The starting design is a 122-residue nanobody set against hydroxymyristoyl-ACP dehydratase from an unclassified Brevundimonas, where it lies along a strand and reaches over to a neighbouring helix.

Target sequence: MKPALSVPLDHPALPGHFPGNPLVPGVMILDLLADDWRELSPDRPLRGIRKAKFQRMLAPGEKLSVEWAEIRDDKVSFRAFVGDEILATGQFALA

Starting nanobody: QVQLQESGGGLVQAGGSLRLSCAVSGSFVIPRQMGWYRQAPGKQREFVASIAYGGSTDYRDSVKGRFTISRDNAKNTVYLQMNSLKPEDTAVYYCNAETRSYYSSRRSTNYWGQGTQVTVSS

The predicted pose of the binder on its target:
Amino acid sequence: MKPALSVPLDHPALPGHFPGNPLVPGVMILDLLADDWRELSPDRPLRGIRKAKFQRMLAPGEKLSVEWAEIRDDKVSFRAFVGDEILATGQFALA
Amino acid sequence: QVQLQESGGGLVQAGGSLRLSCAVSGSFVIPRQMGWYRQAPGKQREFVASIAYGGSTDYRDSVKGRFTISRDNAKNTVYLQMNSLKPEDTAVYYCNAETRSYYSSRRSTNYWGQGTQVTVSS
């Protein structure tokens, strides 16, 4: 079993952003998801993000998971979760 | 939801071969990891082999060189080619699939088939 995806509390991109209430910016969440895809399917690289919708905020240290839909029309859709709660949905374009 | 259907089990003499198949249906979510586990009577279920969506494989030491796992991502099917079978390989073989980046104790992320019997006679 691989460790869950997360952003540590002391991540350099977070300093002083929300003292007492830090949160992970959406672009960092997308970077984590892109890293997971690259590990999962290195033969089908990403070209970019097509769309993303965030249903909740992610606190540093919270663990997220992702599931990928089957590739269609050189695109791949995702659903990201914290536990059973949806964190984000969206779609990447593939090369 | 995700359903797993094993086939290919049976009775074979020691030294023989079998090929197990497991088809995944009922969902369009990528099975990021698929694998085979086995359970002999009175023993705990044990890992046999796994394969990632990208093709990376892992094996239990006792089956390395004899068993080969492969997958057809277009058919969402995983195979286990079992060669040089021994009586100690006798077990029910279970297919497993994971759809998320980490294992959850909730049922929606880790799926099991019903199992197929493999019996290796002396």

All structures and outcomes here come from computation, with nothing measured by experiment. Residues are numbered sequentially along each chain, without an antibody numbering scheme.

The binder's Phe28, Ile30 and Ser101 make backbone hydrogen bonds to target Glu70, Trp68 and Val66, respectively, and Ile30 nestles against target Trp37 and Trp68. At the helix, binder Arg32, Tyr53 and Gly54 gather around target Leu40. Binder Arg32, Arg100 and Arg106 form salt bridges with target Asp36, Glu67 and Asp84.

## F28V+S108Y

What does F28V in CDR1 do alongside S108Y in CDR3?

Prediction: The variant ranks far worse than the starting design. Phe28 rests on target Glu70 and bonds to its backbone, while Ser108 has no steady partner. With both replaced, the nanobody cannot be placed reliably, and neither replacement can be blamed alone.

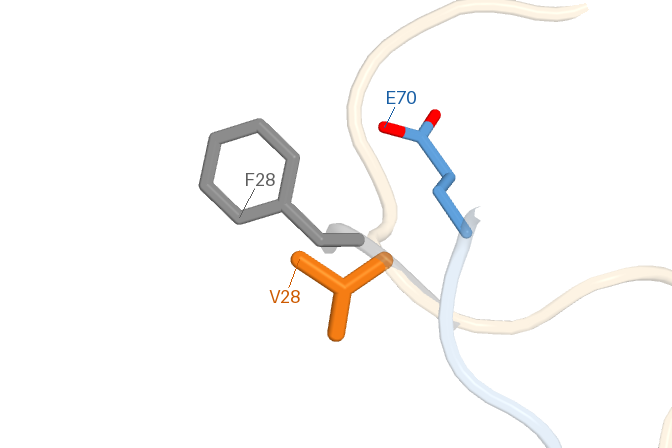
F28V beside target Glu70, with the old side chain gray, the new one orange and target residues blue. The close-ups each come from a single predicted structure, whose polar contacts are dashed; the text counts only contacts that most of the models share.

## Y103F

Does it matter if Y103F removes a hydroxyl from CDR3?

Prediction: Binding is expected to be weaker. Tyr103 lies against target Met1, and although phenylalanine keeps the ring, the variant has no dependable pose. The polar tip may matter, but no hydrogen bond to the target accounts for that.

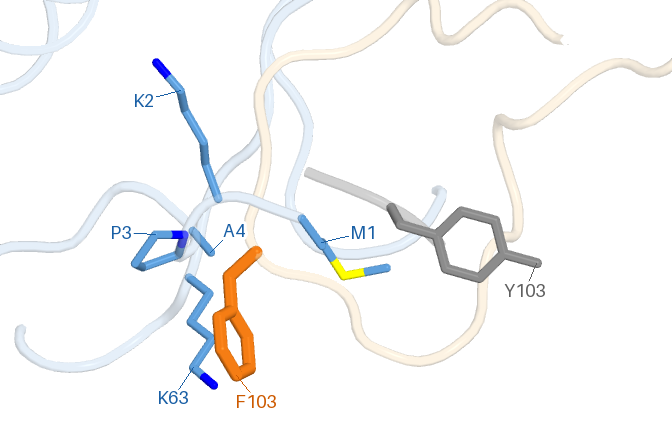
Y103F laid onto the earlier design's pose, near target Met1, Ala4 and Lys63.

## R106D

What happens when R106D reverses a charge in CDR3?

Prediction: The ranking hardly moves, and the starting design stays the running best. The salt bridge to target Asp84 disappears, Asp106 finds no lasting contact, and binder Tyr103 leaves target Met1. Binder Arg107 now settles against Asp84, which may make up for the loss.

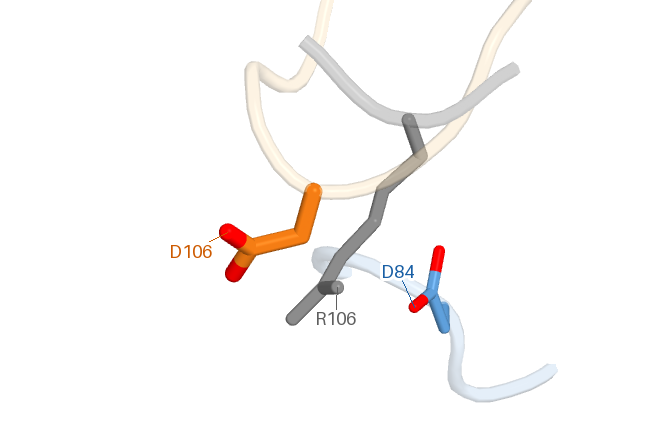
R106D beside target Asp84.

## V29L

How does the longer side chain of V29L fare in CDR1?

Prediction: This variant is predicted to bind more tightly and becomes the running best. Leu29 leans on target Glu67 just as valine does, while binder Phe28 stops resting on target Glu70. Leucine's reach may fit the glutamate's carbon chain better, though the contacts show no clear cause.

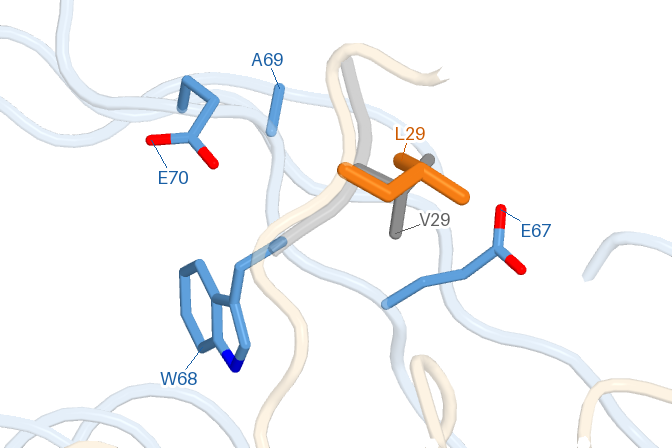
V29L with target Glu67, Trp68, Ala69 and Glu70.

## R100F+S105L

What comes of making CDR3 more hydrophobic with R100F+S105L?

Prediction: It ranks far worse than the running best. Arg100 lies across target Ser65, Val66 and Phe81, pairs with Glu67 and hydrogen-bonds to the Gly83 backbone, whereas Ser105 only grazes target Gly83 and Asp84. No convincing pose emerges for the variant. Losing arginine's polar contacts is a plausible cause, but the replacements are not tested separately.

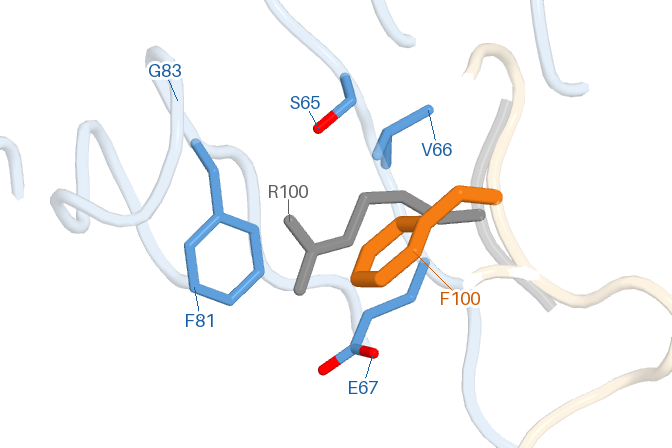
R100F among target Ser65, Val66, Glu67, Phe81 and Gly83.

## R32T+S105F

How does the design respond to R32T+S105F?

Prediction: Modelled binding is much weaker, with no trustworthy pose. Threonine is uncharged and probably too short to reproduce Arg32's salt bridge to target Asp36 or its contact with Leu40. The bulky Phe105, at a position that only skims the target, may also contribute.

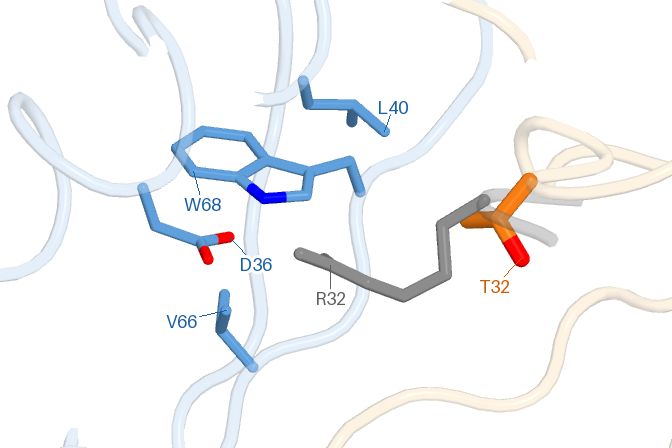
R32T with target Asp36, Leu40, Val66 and Trp68.

## T99S

What is the effect of trimming a methyl group with T99S?

Prediction: The variant ranks worse. Thr99 brushes target Val66, Glu67 and Trp68. Serine no longer reaches Trp68, and binder Arg100 loses its contact with target Val66, so the methyl may help seat this part of CDR3.

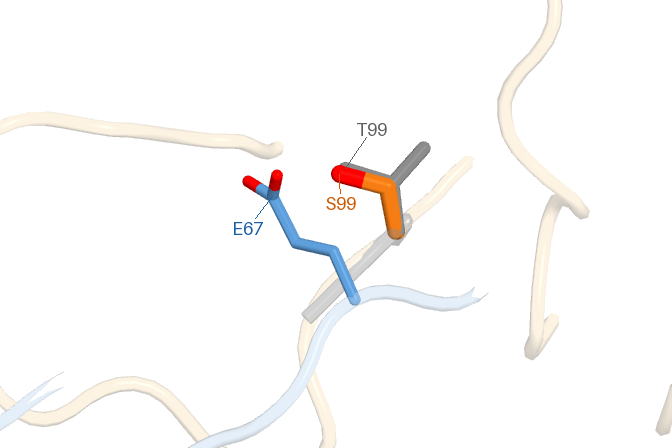
T99S beside target Glu67.

## Y53V

What follows when Y53V exchanges a CDR2 ring for a small branched side chain?

Prediction: The nanobody is predicted to bind far more weakly. Tyr53 covers target Leu40 and Ser41 at the end of the helix, and with valine the placement becomes uncertain. Valine probably lacks the reach and broad face to cover that patch.

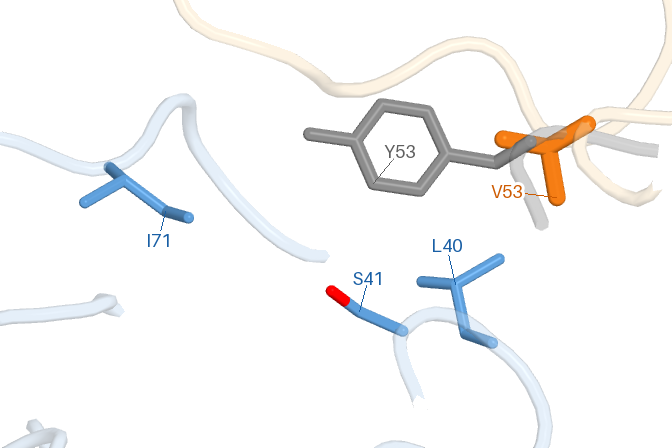
Y53V with target Leu40, Ser41 and Ile71.

## Y103F with Leu29

How does Y103F behave now that the binder carries Leu29?

Prediction: It ranks far worse than the running best. Tyr103's contact with target Met1 gives way to a faint touch of Phe103 on target Leu64 and Ser65. Removing the hydroxyl is unfavorable in both backgrounds, perhaps because it influences where the loop settles.

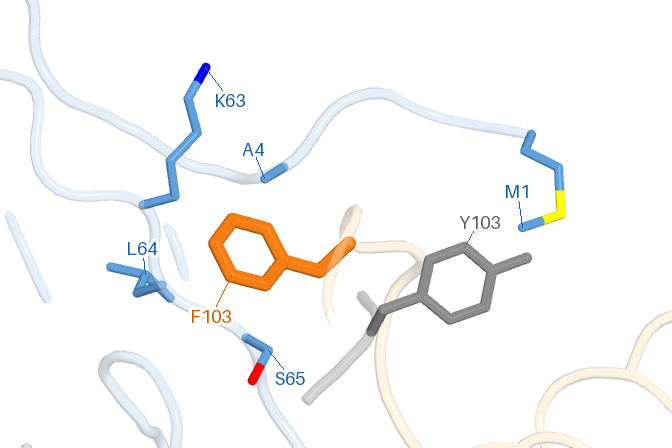
Y103F with target Met1, Lys63, Leu64 and Ser65.

## F28L

Does the aromatic-to-aliphatic replacement F28L make a difference?

Prediction: The two designs rank about level, so Phe28 stays. Both residues make the same backbone hydrogen bond with target Glu70. The ring already lacks its packing contact in the running best, which may be why leucine serves equally well.

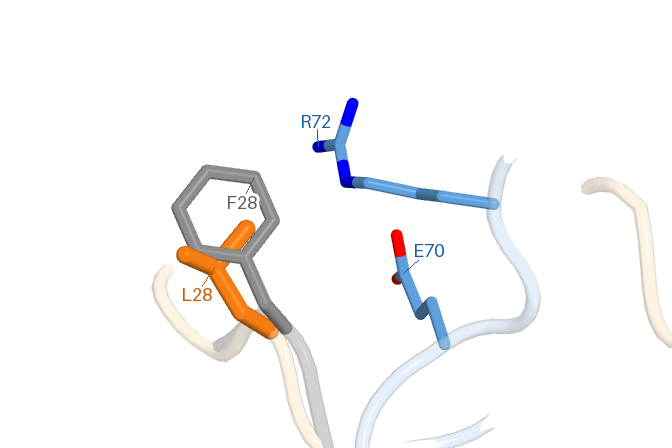
F28L near target Glu70 and Arg72.

## L29I+I30L

What if neighbouring isomers trade places in L29I+I30L?

Prediction: Much weaker binding is predicted. Ile29 still meets target Glu67. Leu30 keeps its contacts with target Trp37 and Trp68, including the backbone bond, but loses those Ile30 makes with target Ala69 and Glu70. This suggests that side-chain shape matters at position 30, although Ile29 may share responsibility.

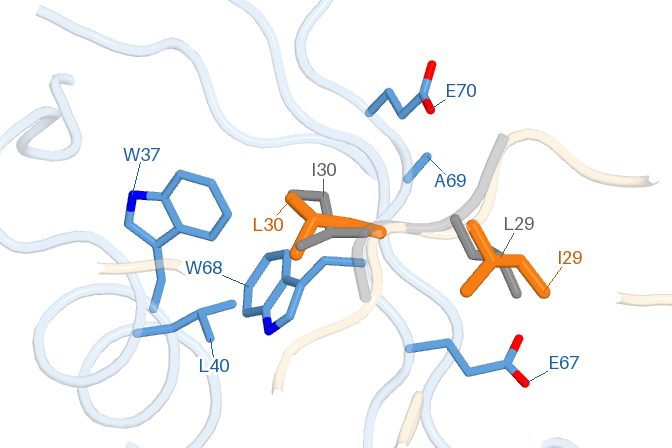
L29I+I30L with target Trp37, Glu67, Trp68, Ala69 and Glu70.

## Y102V+S105R

Where does the CDR3 pair Y102V+S105R land?

Prediction: It ranks about the same and is not carried forward. Tyr102 sits against target Ala4 and Ser65, while valine only skims Leu64 and Ser65. Arg105 has no steady partner in place of serine's light touch on target Gly83 and Asp84. The ring at 102 seems dispensable in this pairing.

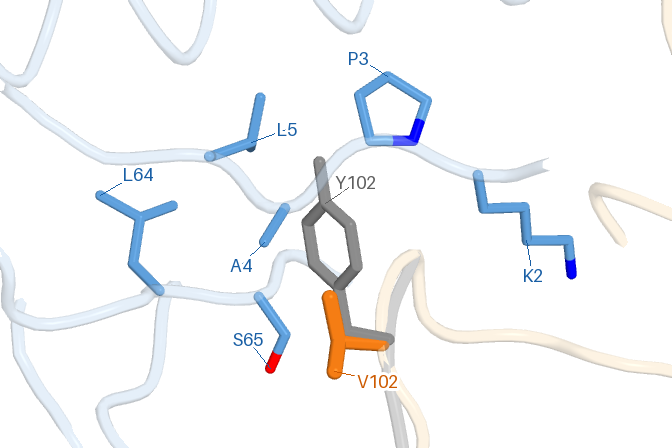
Y102V near target Ala4, Leu64 and Ser65.

## Q33Y+G54S

What do Q33Y in CDR1 and G54S in CDR2 do together?

Prediction: The variant ranks better, and both replacements join the running best. Gln33 has no stable contact, whereas Tyr33 just reaches target Lys2. Ser54 retains glycine's backbone bond to target Leu40 and adds packing against Pro42. Either addition could supply the gain by extending the contact surface.

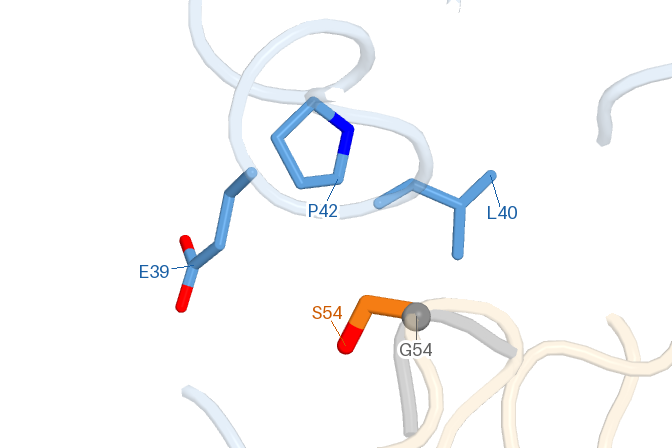
G54S with target Glu39, Leu40 and Pro42.

## Y33F

What changes when Y33F takes the hydroxyl off the new tyrosine?

Prediction: Computed binding is essentially unchanged, and Tyr33 is kept. Phenylalanine lies more fully against target Lys2 than tyrosine does, but the closer contact brings no clear benefit. The hydroxyl appears unimportant here.

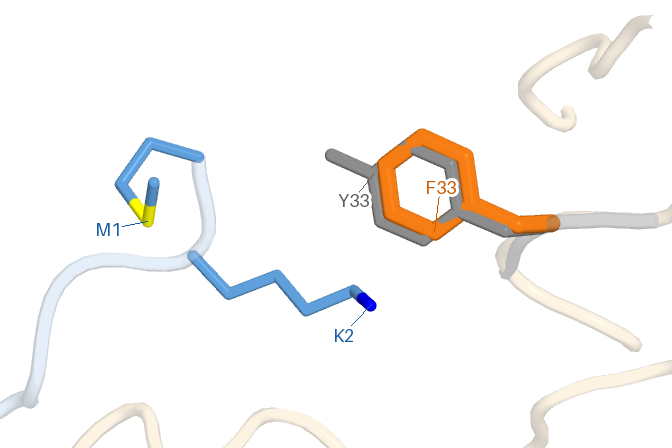
Y33F beside target Met1 and Lys2.

## R106Y

How does R106Y, a ring in place of a charge, compare?

Prediction: It is roughly a tie, so Arg106 remains. In the running best, Arg106 bonds to target Asp84 through its own backbone. Tyr106 rests on Asp84 and bonds to that residue's backbone, while binder Arg100 loses contact with target Ser65. These changes may offset each other.

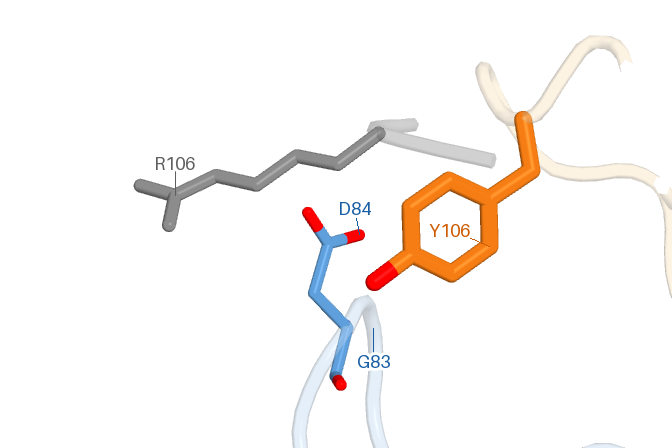
R106Y near target Gly83 and Asp84, with the old binder laid onto the new pose.

## F28R

What does a positive charge do in CDR1 with F28R?

Prediction: The variant is predicted to bind more weakly. The backbone bond to target Glu70 persists, but arginine gains no salt bridge with it. The unchanged contacts leave the drop unexplained, though repulsion from nearby target Arg72 is one possibility.

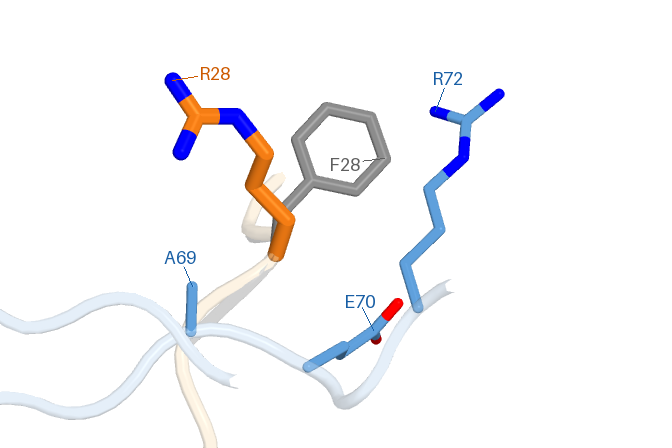
F28R with target Ala69, Glu70 and Arg72.

## S104D

What does a negative charge do in CDR3 with S104D?

Prediction: Tighter binding is predicted, and Asp104 enters the running best. Ser104 lightly brushes target Asp84, while aspartate has no consistent target contact, so direct contacts do not explain the gain. An effect on the loop's preferred shape is conceivable.

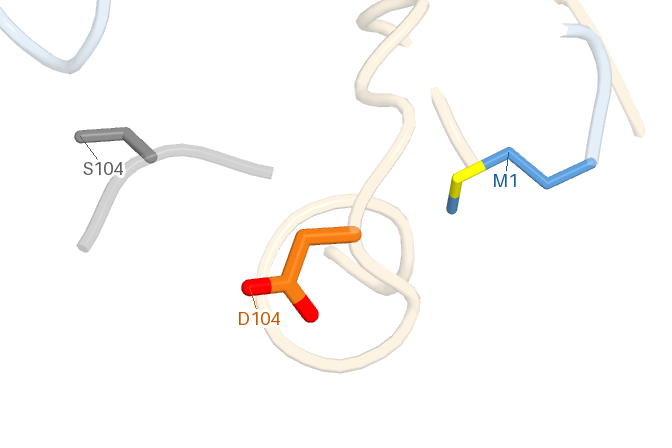
S104D near target Met1, with the old binder laid onto the new pose.

## E98G+Y103S

What results from shrinking two CDR3 side chains with E98G+Y103S?

Prediction: The ranking is about the same, and neither replacement is kept. Position 98 has no steady target contact either way. Tyr103 by now rests on target Lys63; serine gives that up, and binder Tyr102 takes it over. Unlike phenylalanine, serine retains a hydroxyl, but the changed background and the accompanying E98G prevent a clean comparison.

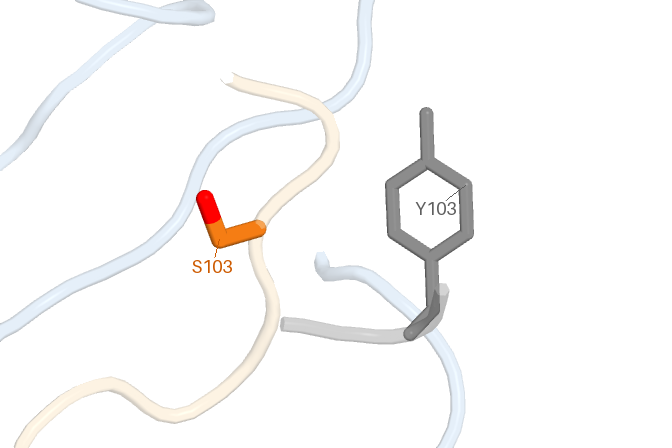
Y103S with the old binder laid onto the new pose and no target residue close enough to draw.

## I30K

How does the long, charged side chain of I30K fare in CDR1?

Prediction: It ranks far worse than the running best. Ile30 fits against target Trp37, Trp68, Ala69 and Glu70, and the lysine variant has no reliable placement. Lysine probably pays a price for bringing a charge into this largely hydrophobic spot, and it lacks isoleucine's branched shape.

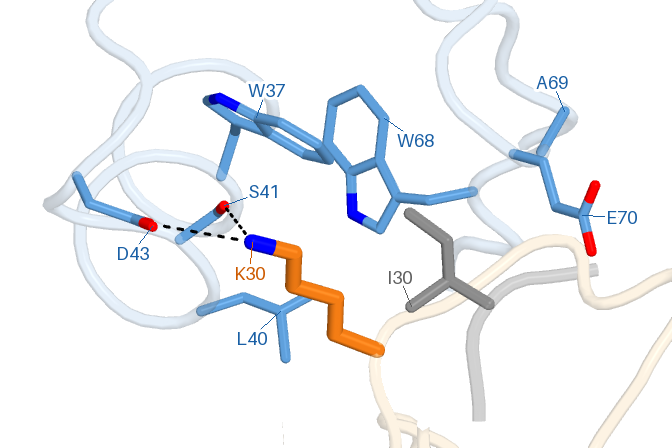
I30K among target Trp37, Leu40, Trp68, Ala69 and Glu70.

## What this target wants

The overall best design carries V29L+Q33Y+G54S+S104D. It ranks far better than the start, and its interface is predicted with moderate confidence.

Final nanobody: QVQLQESGGGLVQAGGSLRLSCAVSGSFLIPRYMGWYRQAPGKQREFVASIAYSGSTDYRDSVKGRFTISRDNAKNTVYLQMNSLKPEDTAVYYCNAETRSYYDSRRSTNYWGQGTQVTVSS

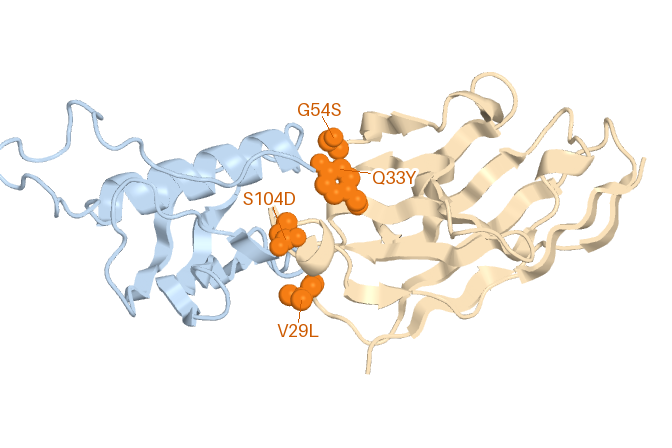
The final complex, with the target pale blue, the binder pale orange and side chains that differ from the start as orange spheres.

The predictions favor a binder that follows the target's backbone from Val66 to Glu70, hydrogen-bonding through binder positions 28, 30 and 101. Along this stretch they prefer isoleucine at 30 against the target's tryptophans, leucine over valine at 29, and threonine over serine at 99. Phenylalanine or leucine suits position 28 better than arginine.

At the helix, they favor the broad ring of binder Tyr53 over target Leu40. Binder Arg32 and Arg100 complement target Asp36 and Glu67 and look worth keeping, though each is replaced only alongside a hydrophobic residue at 105. An aromatic residue at 33 with serine at 54 is favored as a pair, and aspartate at 104 helps without an evident contact. Position 106 is tolerant, and in the final design it is binder Arg107 that pairs with target Asp84.

The changes to avoid, according to the predictions, are a lysine at 30, swapping the isomers at 29 and 30, shrinking Tyr53 to valine, phenylalanine at 103, and giving up Arg32 or Arg100 while adding hydrophobic bulk at 105.